Changing an antibody Fv against a Campylobacter putative acetyltransferase

The target is a putative acetyltransferase from Campylobacter: MFKIKELEEKDLSTLVAMLKELAEYENMLDEFKCDESILKKSLLKEKYAQALILEYDNKPIGYVIYFFNFSSFWGRGGIYLEDLYIRKEFRKRGFAKEVFKYLARICKEKDLKRIEWVCLRDNDLGINFYEKLGAKDMSVKWLTYRLDGENLEALL

The starting Fv, numbered sequentially along each chain: VH: QVQLQQSGPRLVRPSQTLSLTCAISGDSDPDDVYSWSWIRQSPSRGLEWLGRTLLTPSWRNDYAVSVKSRITVNPDTSRNQFTLQLNSVTPEDTALYYCARRVQTDDSSYFDYWGQGTLVTVSS VL: QSALTQPASVSGSPGQSITISCTGTSSVVGYRGYRTWYQQHPDKAPKVLLYYVNRRPSGVSSRFSGSKSGNTASLTISGLQAEDQADYHCSSYADREPYVFGGGTKLTVL

Structure prediction before any mutation:
Amino acid sequence: MFKIKELEEKDLSTLVAMLKELAEYENMLDEFKCDESILKKSLLKEKYAQALILEYDNKPIGYVIYFFNFSSFWGRGGIYLEDLYIRKEFRKRGFAKEVFKYLARICKEKDLKRIEWVCLRDNDLGINFYEKLGAKDMSVKWLTYRLDGENLEALL
Amino acid sequence: QVQLQQSGPRLVRPSQTLSLTCAISGDSDPDDVYSWSWIRQSPSRGLEWLGRTLLTPSWRNDYAVSVKSRITVNPDTSRNQFTLQLNSVTPEDTALYYCARRVQTDDSSYFDYWGQGTLVTVSS
Amino acid sequence: QSALTQPASVSGSPGQSITISCTGTSSVVGYRGYRTWYQQHPDKAPKVLLYYVNRRPSGVSSRFSGSKSGNTASLTISGLQAEDQADYHCSSYADREPYVFGGGTKLTVL
Repeated sequence: MFKIKELEEKDLSTLVAMLKELAEYENMLDEFKCDESILKKSLLKEKYAQALILEYDNKPIGYVIYFFNFSSFWGRGGIYLEDLYIRKEFRKRGFAKEVFKYLARICKEKDLKRIEWVCLRDNDLGINFYEKLGAKDMSVKWLTYRLDGENLEALL
Repeated sequence: QVQLQQSGPRLVRPSQTLSLTCAISGDSDPDDVYSWSWIRQSPSRGLEWLGRTLLTPSWRNDYAVSVKSRITVNPDTSRNQFTLQLNSVTPEDTALYYCARRVQTDDSSYFDYWGQGTLVTVSS
Repeated sequence: QSALTQPASVSGSPGQSITISCTGTSSVVGYRGYRTWYQQHPDKAPKVLLYYVNRRPSGVSSRFSGSKSGNTASLTISGLQAEDQADYHCSSYADREPYVFGGGTKLTVL
């Protein structure tokens, strides 16, 4: 039985394990710097984002990290989906669509008007799935900018 | 098992359009995602990816910067084929042209099937 | 000039190990640094050996292995055999052109 639950402190070690799995899958282990204390501060104390644990038969099979954002033209909030991860054995079983349905229910309850995310340009599998949901690629007009590291610190 | 069968002229004059067709046959896993590319090979440049079409609801096409102003890749789902059009060719477009399928599964992505190749000469 | 740099040729004797390198800039090799390797015998289309740097498709010998360090990926062929004589091509996903190939490496088995 597939179930979605909100992250609790007892789930932090499980979440770290799955984040590490994703970093290994994406060949990014060298850049992985997350641990339980960082996640406790960021997700449970400061609440920079919301986290969900995905379960099948009461065992963890994945996670979602998302946060709320805002559209100034609409005056309405939305959801930014940062991560959606499902362990390999549980993929292609409709669980990703169930996650989007869950996020859509949050949007209805809170009067939020969109769900936004990014994906890599070579992720043909994801792109096909998202467009079948009715999502649209918004990157034609908009550049994405980031200021970080030494360049961000130079403004202090 | 999938087969890609190419057809089209082997001699094209400068300034004309090079047109090739790739016919697709065989069975594909419906759970995987496929895109369809044209790739050419010459002694001076080796393998050179030219462009692709990805059959999502929006039908996404991508083209190499070097040919972007001259190239079109068109799917023809009714005949289970796709085509290359390369406009305004010069002798530098002389090459062995391949069509190829790229598969993406949940843990893999590569060009898994290639056509037989068509040597196209651009010459007067 | 190819956006991915490979040596033009390498050679080895049967039973030896050889390594072919493939280097590009960060924008050419992309966020994950993935390279895919293809083997091509004369008059044949390329055939995949490795993808995602070091993963082998079913049916590819374990004598073929891959690694990366920084922007350089390497294909290693152990226990070199006569049928390994072929051209070897690396490819990657680049930021501006989805698929780029290196110039190719001709392997001669002595």

Every structure and outcome here is a computed prediction, plausible but untested by experiment.

1. Do heavy-chain V33Y and R52N, with light-chain D95R, weaken or strengthen the predicted grip? Result: They weaken it greatly. In the starting design, heavy-chain V33 rests against target D124, L125 and N128, heavy-chain R52 forms a salt bridge with target D124, and light-chain D95 grazes target R121. The variant cannot be placed reliably on the target, and we cannot tell from it which change is responsible. The start remains the running best.

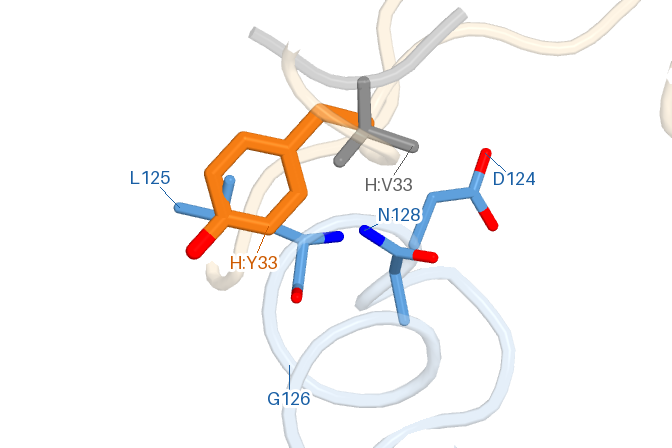
Heavy-chain V33Y, laid onto the earlier pose near target D124, L125, G126 and N128, with the old side chain gray, the new one orange and target residues blue. Only one of the repeated predictions is pictured each time, with dashes for its possible hydrogen bonds; the text follows the consensus of the predictions, so the two can differ.

2. Is predicted binding lost with light-chain G33H? Result: No, it is about the same. Neither glycine nor the larger histidine keeps a steady contact from this CDR-L1 position, which probably explains the indifference. The change is not kept.

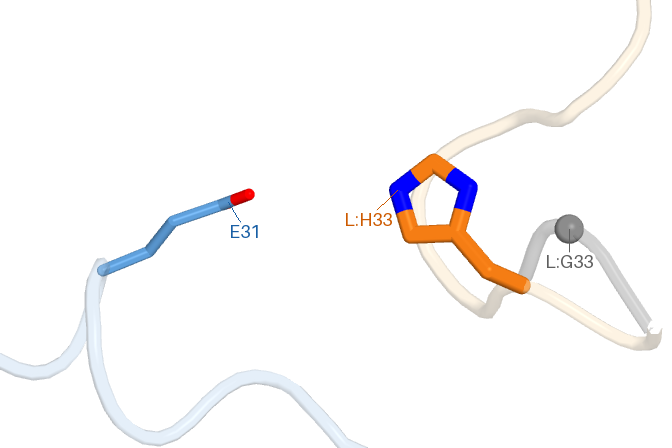
Light-chain G33H, with target E31.

3. Suppose we introduce heavy-chain D107Y: what happens to binding? Result: Predicted binding falls sharply. The CDR-H3 aspartate lies against target K88 in a salt bridge, whereas tyrosine leaves the complex without a dependable arrangement. Losing the negative charge, adding a bulky ring, or both could be the cause. We keep the aspartate.

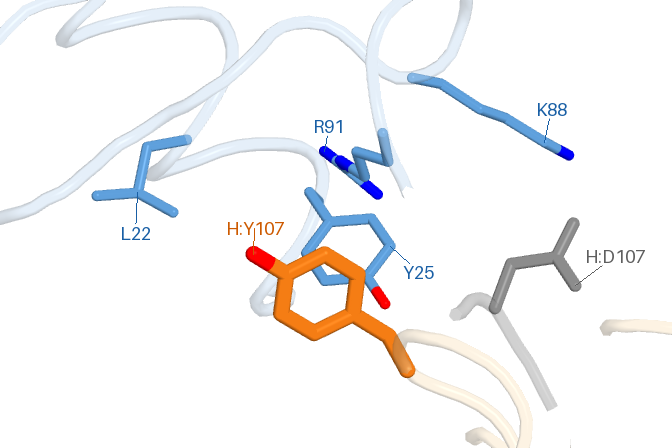
Heavy-chain D107Y, laid onto the earlier pose near target L22, Y25, K88 and R91.

4. Does light-chain Y31D loosen or tighten the modelled grip? Result: It loosens it. The CDR-L1 tyrosine leans on target M28 and L120, both hydrophobic. Aspartate gives up that packing and sits near target E31, where like charges probably repel. The salt bridge from light-chain R32 to target E26 also disappears, along with packing against target R121 and N123. The running best is unchanged.

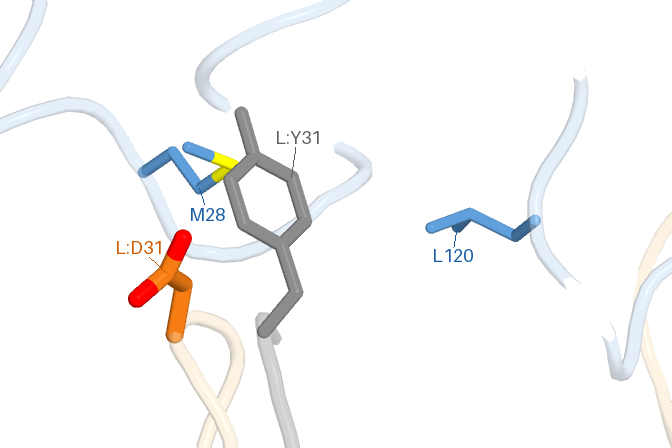
Light-chain Y31D, with target M28 and L120.

5. Do we lose binding with heavy-chain R52N alone? Result: Yes, predicted binding declines steeply. Asparagine is short and neutral, so it cannot replace the CDR-H2 arginine's salt bridge with target D124, and no trustworthy pose emerges. This change could account for variant 1 by itself, though that does not clear its companions there. Arginine stays.

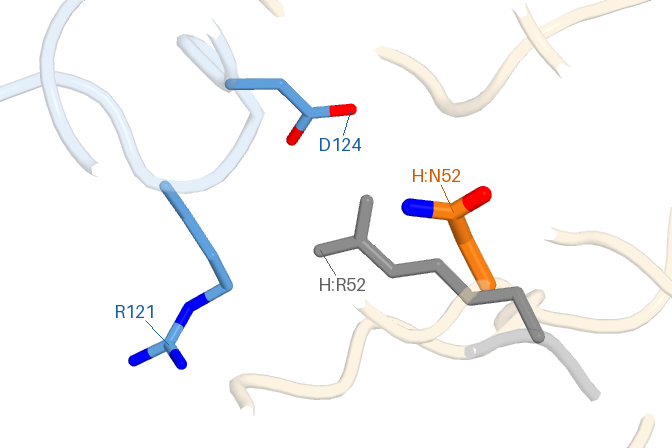
Heavy-chain R52N, with target R121 and D124.

6. What happens to binding if we make light-chain D95A? Result: It is predicted to stay roughly put. Aspartate and alanine alike only brush target R121 from CDR-L3. Opposite charges may look like partners, but this pair seems to contribute little. We continue from the starting design.

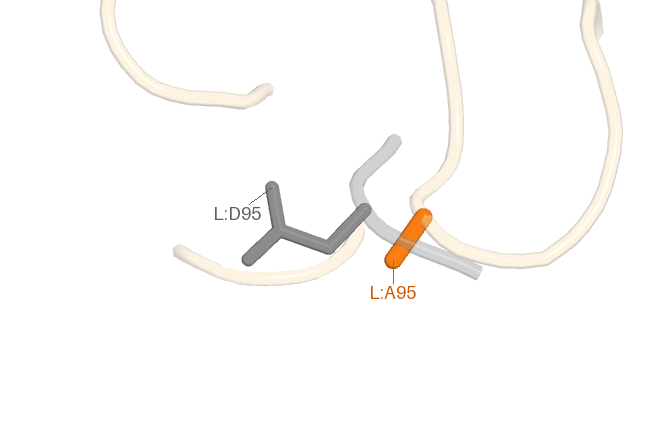
Light-chain D95A, with no target residue close enough to be drawn.

7. Would heavy-chain T56H weaken or strengthen the predicted hold? Result: It weakens it greatly. This CDR-H2 threonine sits against a target helix, touching N128 and hydrogen-bonding to E131. With histidine, the Fv's placement becomes uncertain. Histidine can form hydrogen bonds too, so the trouble may be the ring's size and geometry. Threonine is retained.

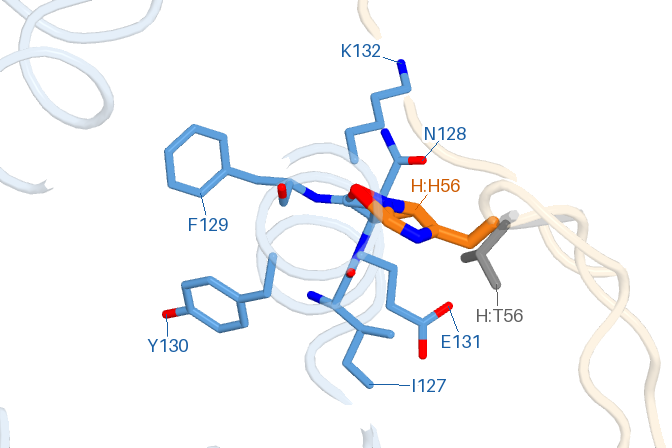
Heavy-chain T56H, with target I127 through K132.

8. Is binding lost with light-chain V53L, R55K and Y93L together? Result: No, predicted binding improves. In CDR-L3, tyrosine 93 hydrogen-bonds to the backbone of target R121 and D122; leucine surrenders those bonds but still touches both residues and adds target L120. In CDR-L2, position 53 still only skims target N27, and position 55 loses its contact with target Y25. Meanwhile heavy-chain R52 and light-chain D95 gain hydrogen bonds with target R121, although heavy-chain R60 approaches that like charge and loses its salt bridge with target E131. A better hydrophobic fit near target L120 is plausible, but no change is isolated. This becomes the running best.

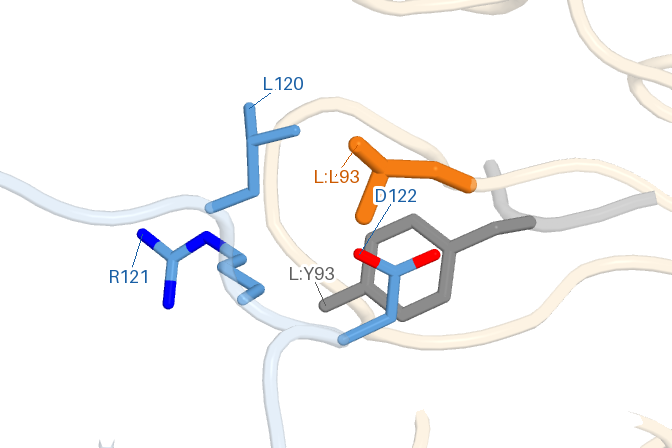
Light-chain Y93L, with target L120, R121 and D122.

9. Say we introduce heavy-chain D32P and L54K with light-chain Y99D: what becomes of binding? Result: Computed binding drops a long way. In the running best, heavy-chain D32 forms a salt bridge with target K92, heavy-chain L54 rests on target D124 and I127, and light-chain Y99 grazes target D122 and D124. The variant has no reliable pose. A lost charge pair, a lysine beside a hydrophobic residue and an acid near other acids are all suspects. None is carried forward.

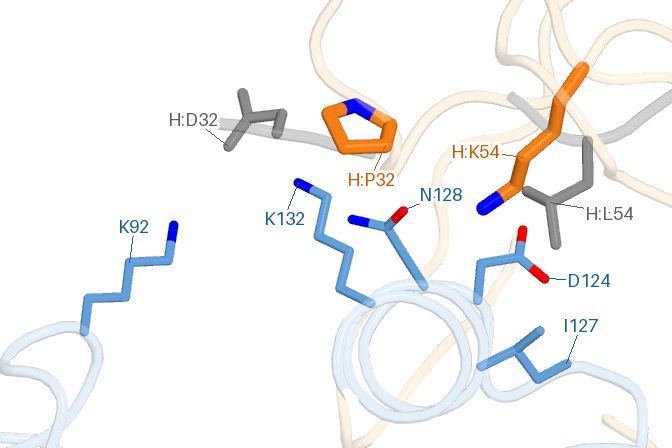
Heavy-chain L54K and D32P, laid onto the earlier pose near target K92, D124, I127, N128 and K132.

10. Is the predicted grip weaker or stronger with heavy-chain D31K, R52K and L54G plus light-chain D95L? Result: Much weaker. Beforehand, the backbones of heavy-chain D31 and light-chain D95 hydrogen-bond to target K92 and R121 respectively. Heavy-chain R52 engages target D124 and the R121 backbone, while heavy-chain L54 covers target D124 and I127. Afterwards, no convincing complex forms. Lysine keeps arginine's charge without its reach or hydrogen-bonding geometry, and glycine offers no side chain for packing, but the blame cannot be divided. Variant 8 stands.

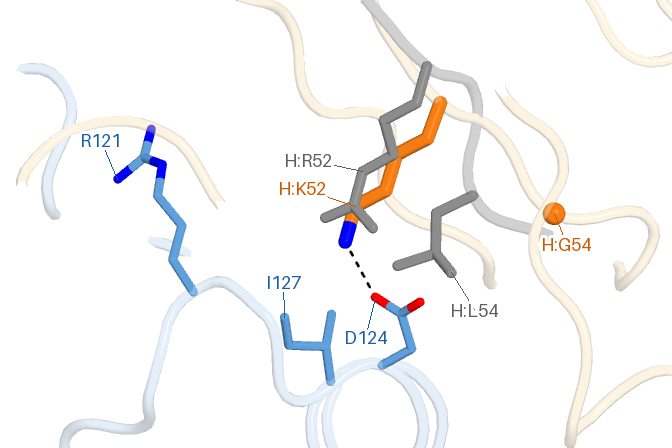
Heavy-chain R52K and L54G, with target R121, D124 and I127.

11. Is binding lost with heavy-chain V33H and P57R and light-chain Y99R? Result: Yes, predicted binding declines severely. Heavy-chain V33 contacts target D124, L125 and N128, heavy-chain P57 lies on target E131 and K132, and light-chain Y99 makes only glancing contact. All the replacements are larger or longer and might crowd the interface, but the new pose is too uncertain to show it. We stay with variant 8.

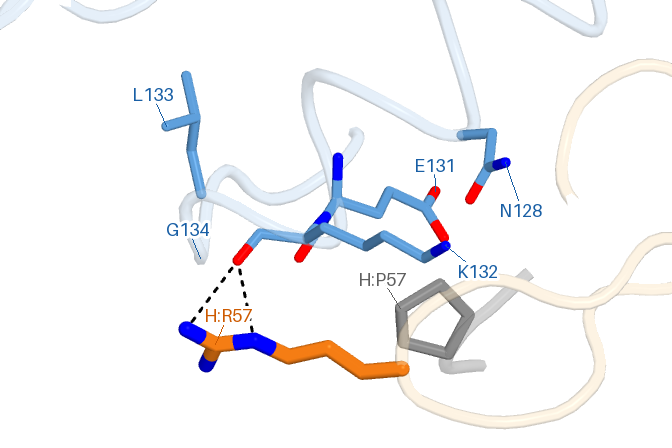
Heavy-chain P57R, with target N128, E131, K132, L133 and G134.

12. If we put in heavy-chain S35K, how does binding respond? Result: Modelled binding decreases sharply. The CDR-H1 serine just reaches target D124, and with lysine the Fv finds no settled placement. Charge alone would suggest an attraction. However, heavy-chain R52 already pairs with that aspartate, and there may be no room for another long, positive side chain. Serine stays.

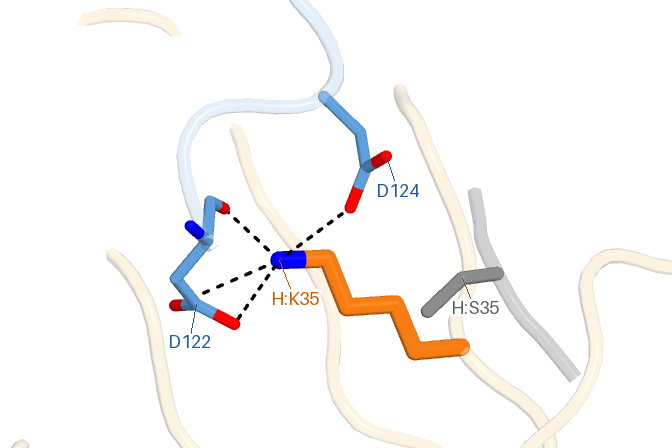
Heavy-chain S35K, with target D122 and D124.

13. Do heavy-chain P57E and Q104S, with light-chain G33H and Y34R, weaken or strengthen the predicted grip? Result: They strengthen it. Light-chain R34 trades the tyrosine's contacts with target Y25, E26 and N27 for packing against L120 and a salt bridge with D122. Light-chain H33, idle in variant 2, now lies against target N27 and M28, its backbone hydrogen-bonding to N27, so its role seems to depend on its surroundings. Heavy-chain S104 keeps target D124 and L125 but gives up the glutamine's reach to D122 and N123, and heavy-chain E57 keeps target K132 while leaving E131. Target E131 also loses its hydrogen bonds with heavy-chain S58 and regains its salt bridge with heavy-chain R60. The credit belongs to the whole set, which becomes the running best.

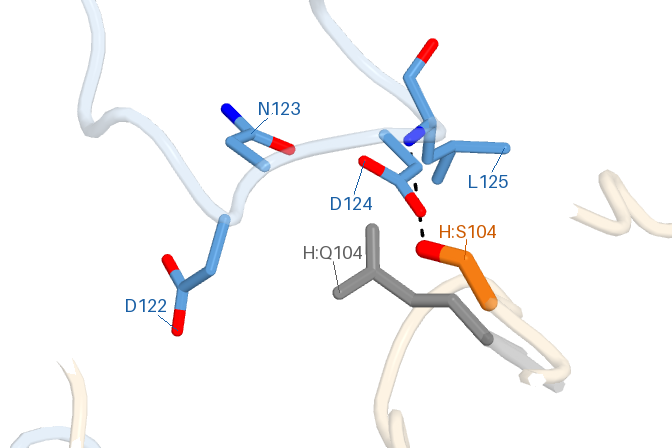
Heavy-chain Q104S, with target D122, N123, D124 and L125.

14. Do we lose binding with light-chain P98L? Result: No, predicted binding rises. The CDR-L3 proline touches target R121 and D122, and leucine only D122. Elsewhere, the backbone of light-chain A94 gains a hydrogen bond to target R121, and heavy-chain E57 and D106 settle against target E131 and K92 respectively, while some other heavy-chain contacts fade. The local contact does not explain the gain; perhaps removing proline's constraint lets the loop seat better. This is the new running best.

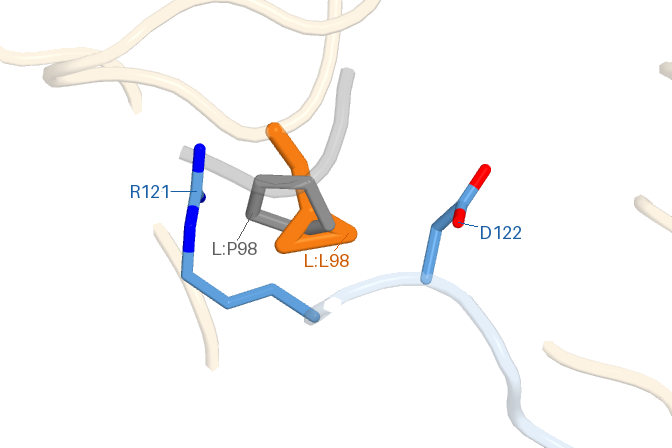
Light-chain P98L, with target R121 and D122.

15. Suppose we make light-chain L53V, K55R and E97V: what happens to binding? Result: Predicted binding decreases. Leucine 53 now rests against target N27, which the shorter valine scarcely reaches. Position 55 holds target Y25 with either side chain, and position 97 stays at the fringe of target R121. Light-chain H33 loses its hydrogen bond to target N27, and light-chain R34 and Y52 lose packing against target L120 and Y25 respectively. A looser fit around target N27 is a reasonable inference, though no single change is proven responsible. We keep variant 14.

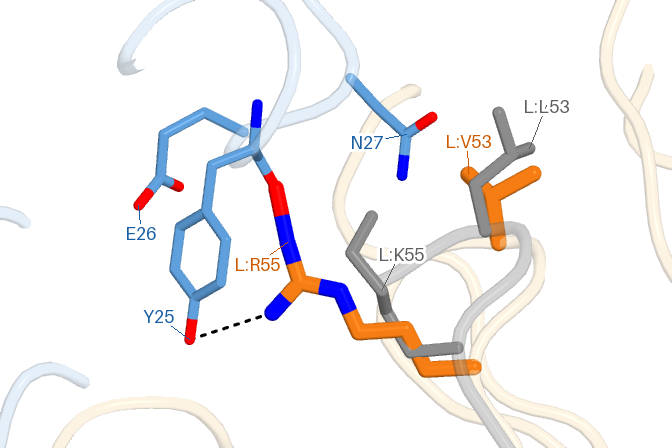
Light-chain K55R and L53V, with target Y25, E26 and N27.

16. Does heavy-chain V33D, with light-chain H33E and D95Q, loosen or tighten the modelled grip? Result: It loosens it greatly. Heavy-chain D33 still touches target L125 and N128, even hydrogen-bonding to N128, but loses the valine's contact with D124. Light-chain E33 still touches target N27 but loses the hydrogen bond there and the contact with M28. The backbone of light-chain Q95 gains a hydrogen bond to target R121. Both new acids face acidic stretches of the target, so repulsion may outweigh the new bonds, although the changes are not tested separately. The set is dropped.

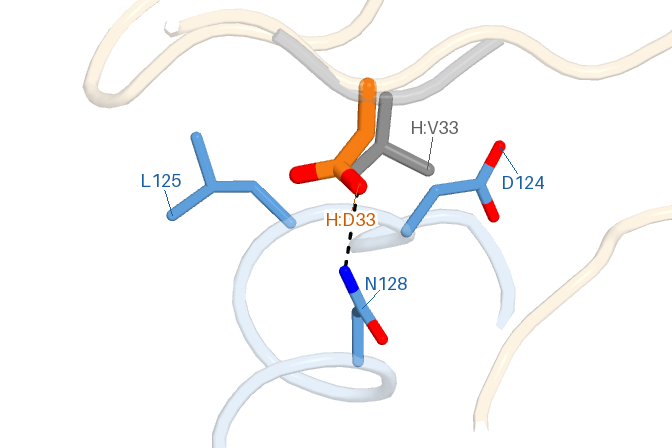
Heavy-chain V33D, with target D124, L125 and N128.

The overall best is variant 14, predicted to bind far better than the start. It carries heavy-chain P57E and Q104S and light-chain G33H, Y34R, V53L, R55K, Y93L and P98L.

Its sequence: VH: QVQLQQSGPRLVRPSQTLSLTCAISGDSDPDDVYSWSWIRQSPSRGLEWLGRTLLTESWRNDYAVSVKSRITVNPDTSRNQFTLQLNSVTPEDTALYYCARRVSTDDSSYFDYWGQGTLVTVSS VL: QSALTQPASVSGSPGQSITISCTGTSSVVGYRHRRTWYQQHPDKAPKVLLYYLNKRPSGVSSRFSGSKSGNTASLTISGLQAEDQADYHCSSLADRELYVFGGGTKLTVL

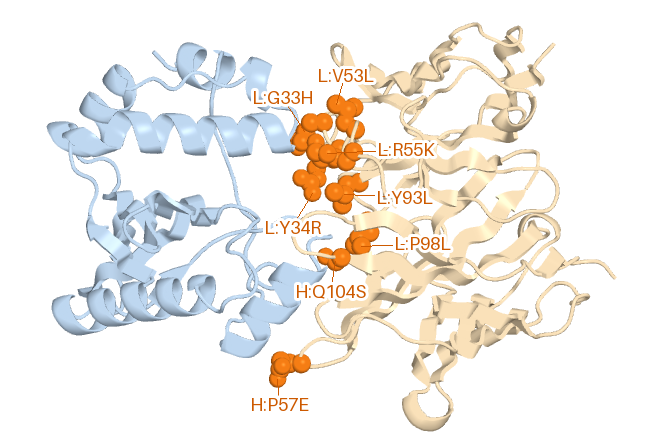
The whole final complex, with the target pale blue, the binder pale orange and side chains that differ from the start as orange spheres.

So what does this target want? On the heavy chain, the predictions favor matched charges: R52 for target D124 and D107 for target K88, each supported by a single change. Heavy-chain D32 for target K92, and heavy-chain R60 for target E131 and D137, fit the same pattern on less direct evidence. Along the target helix from D124 to K132, they favor compact side chains at heavy-chain S35 and T56, and probably nonpolar V33 and L54.

On the light chain, they favor L98 beside target D122 and, as parts of combined changes, L93 at that same loop, H33 and L53 around target N27, and R34, which ends up against target L120 and paired with E26. They argue against breaking the salt bridges to target D124 and K88, putting bulky residues against the helix, and placing acids near target E31 or D124, especially at the cost of hydrophobic packing.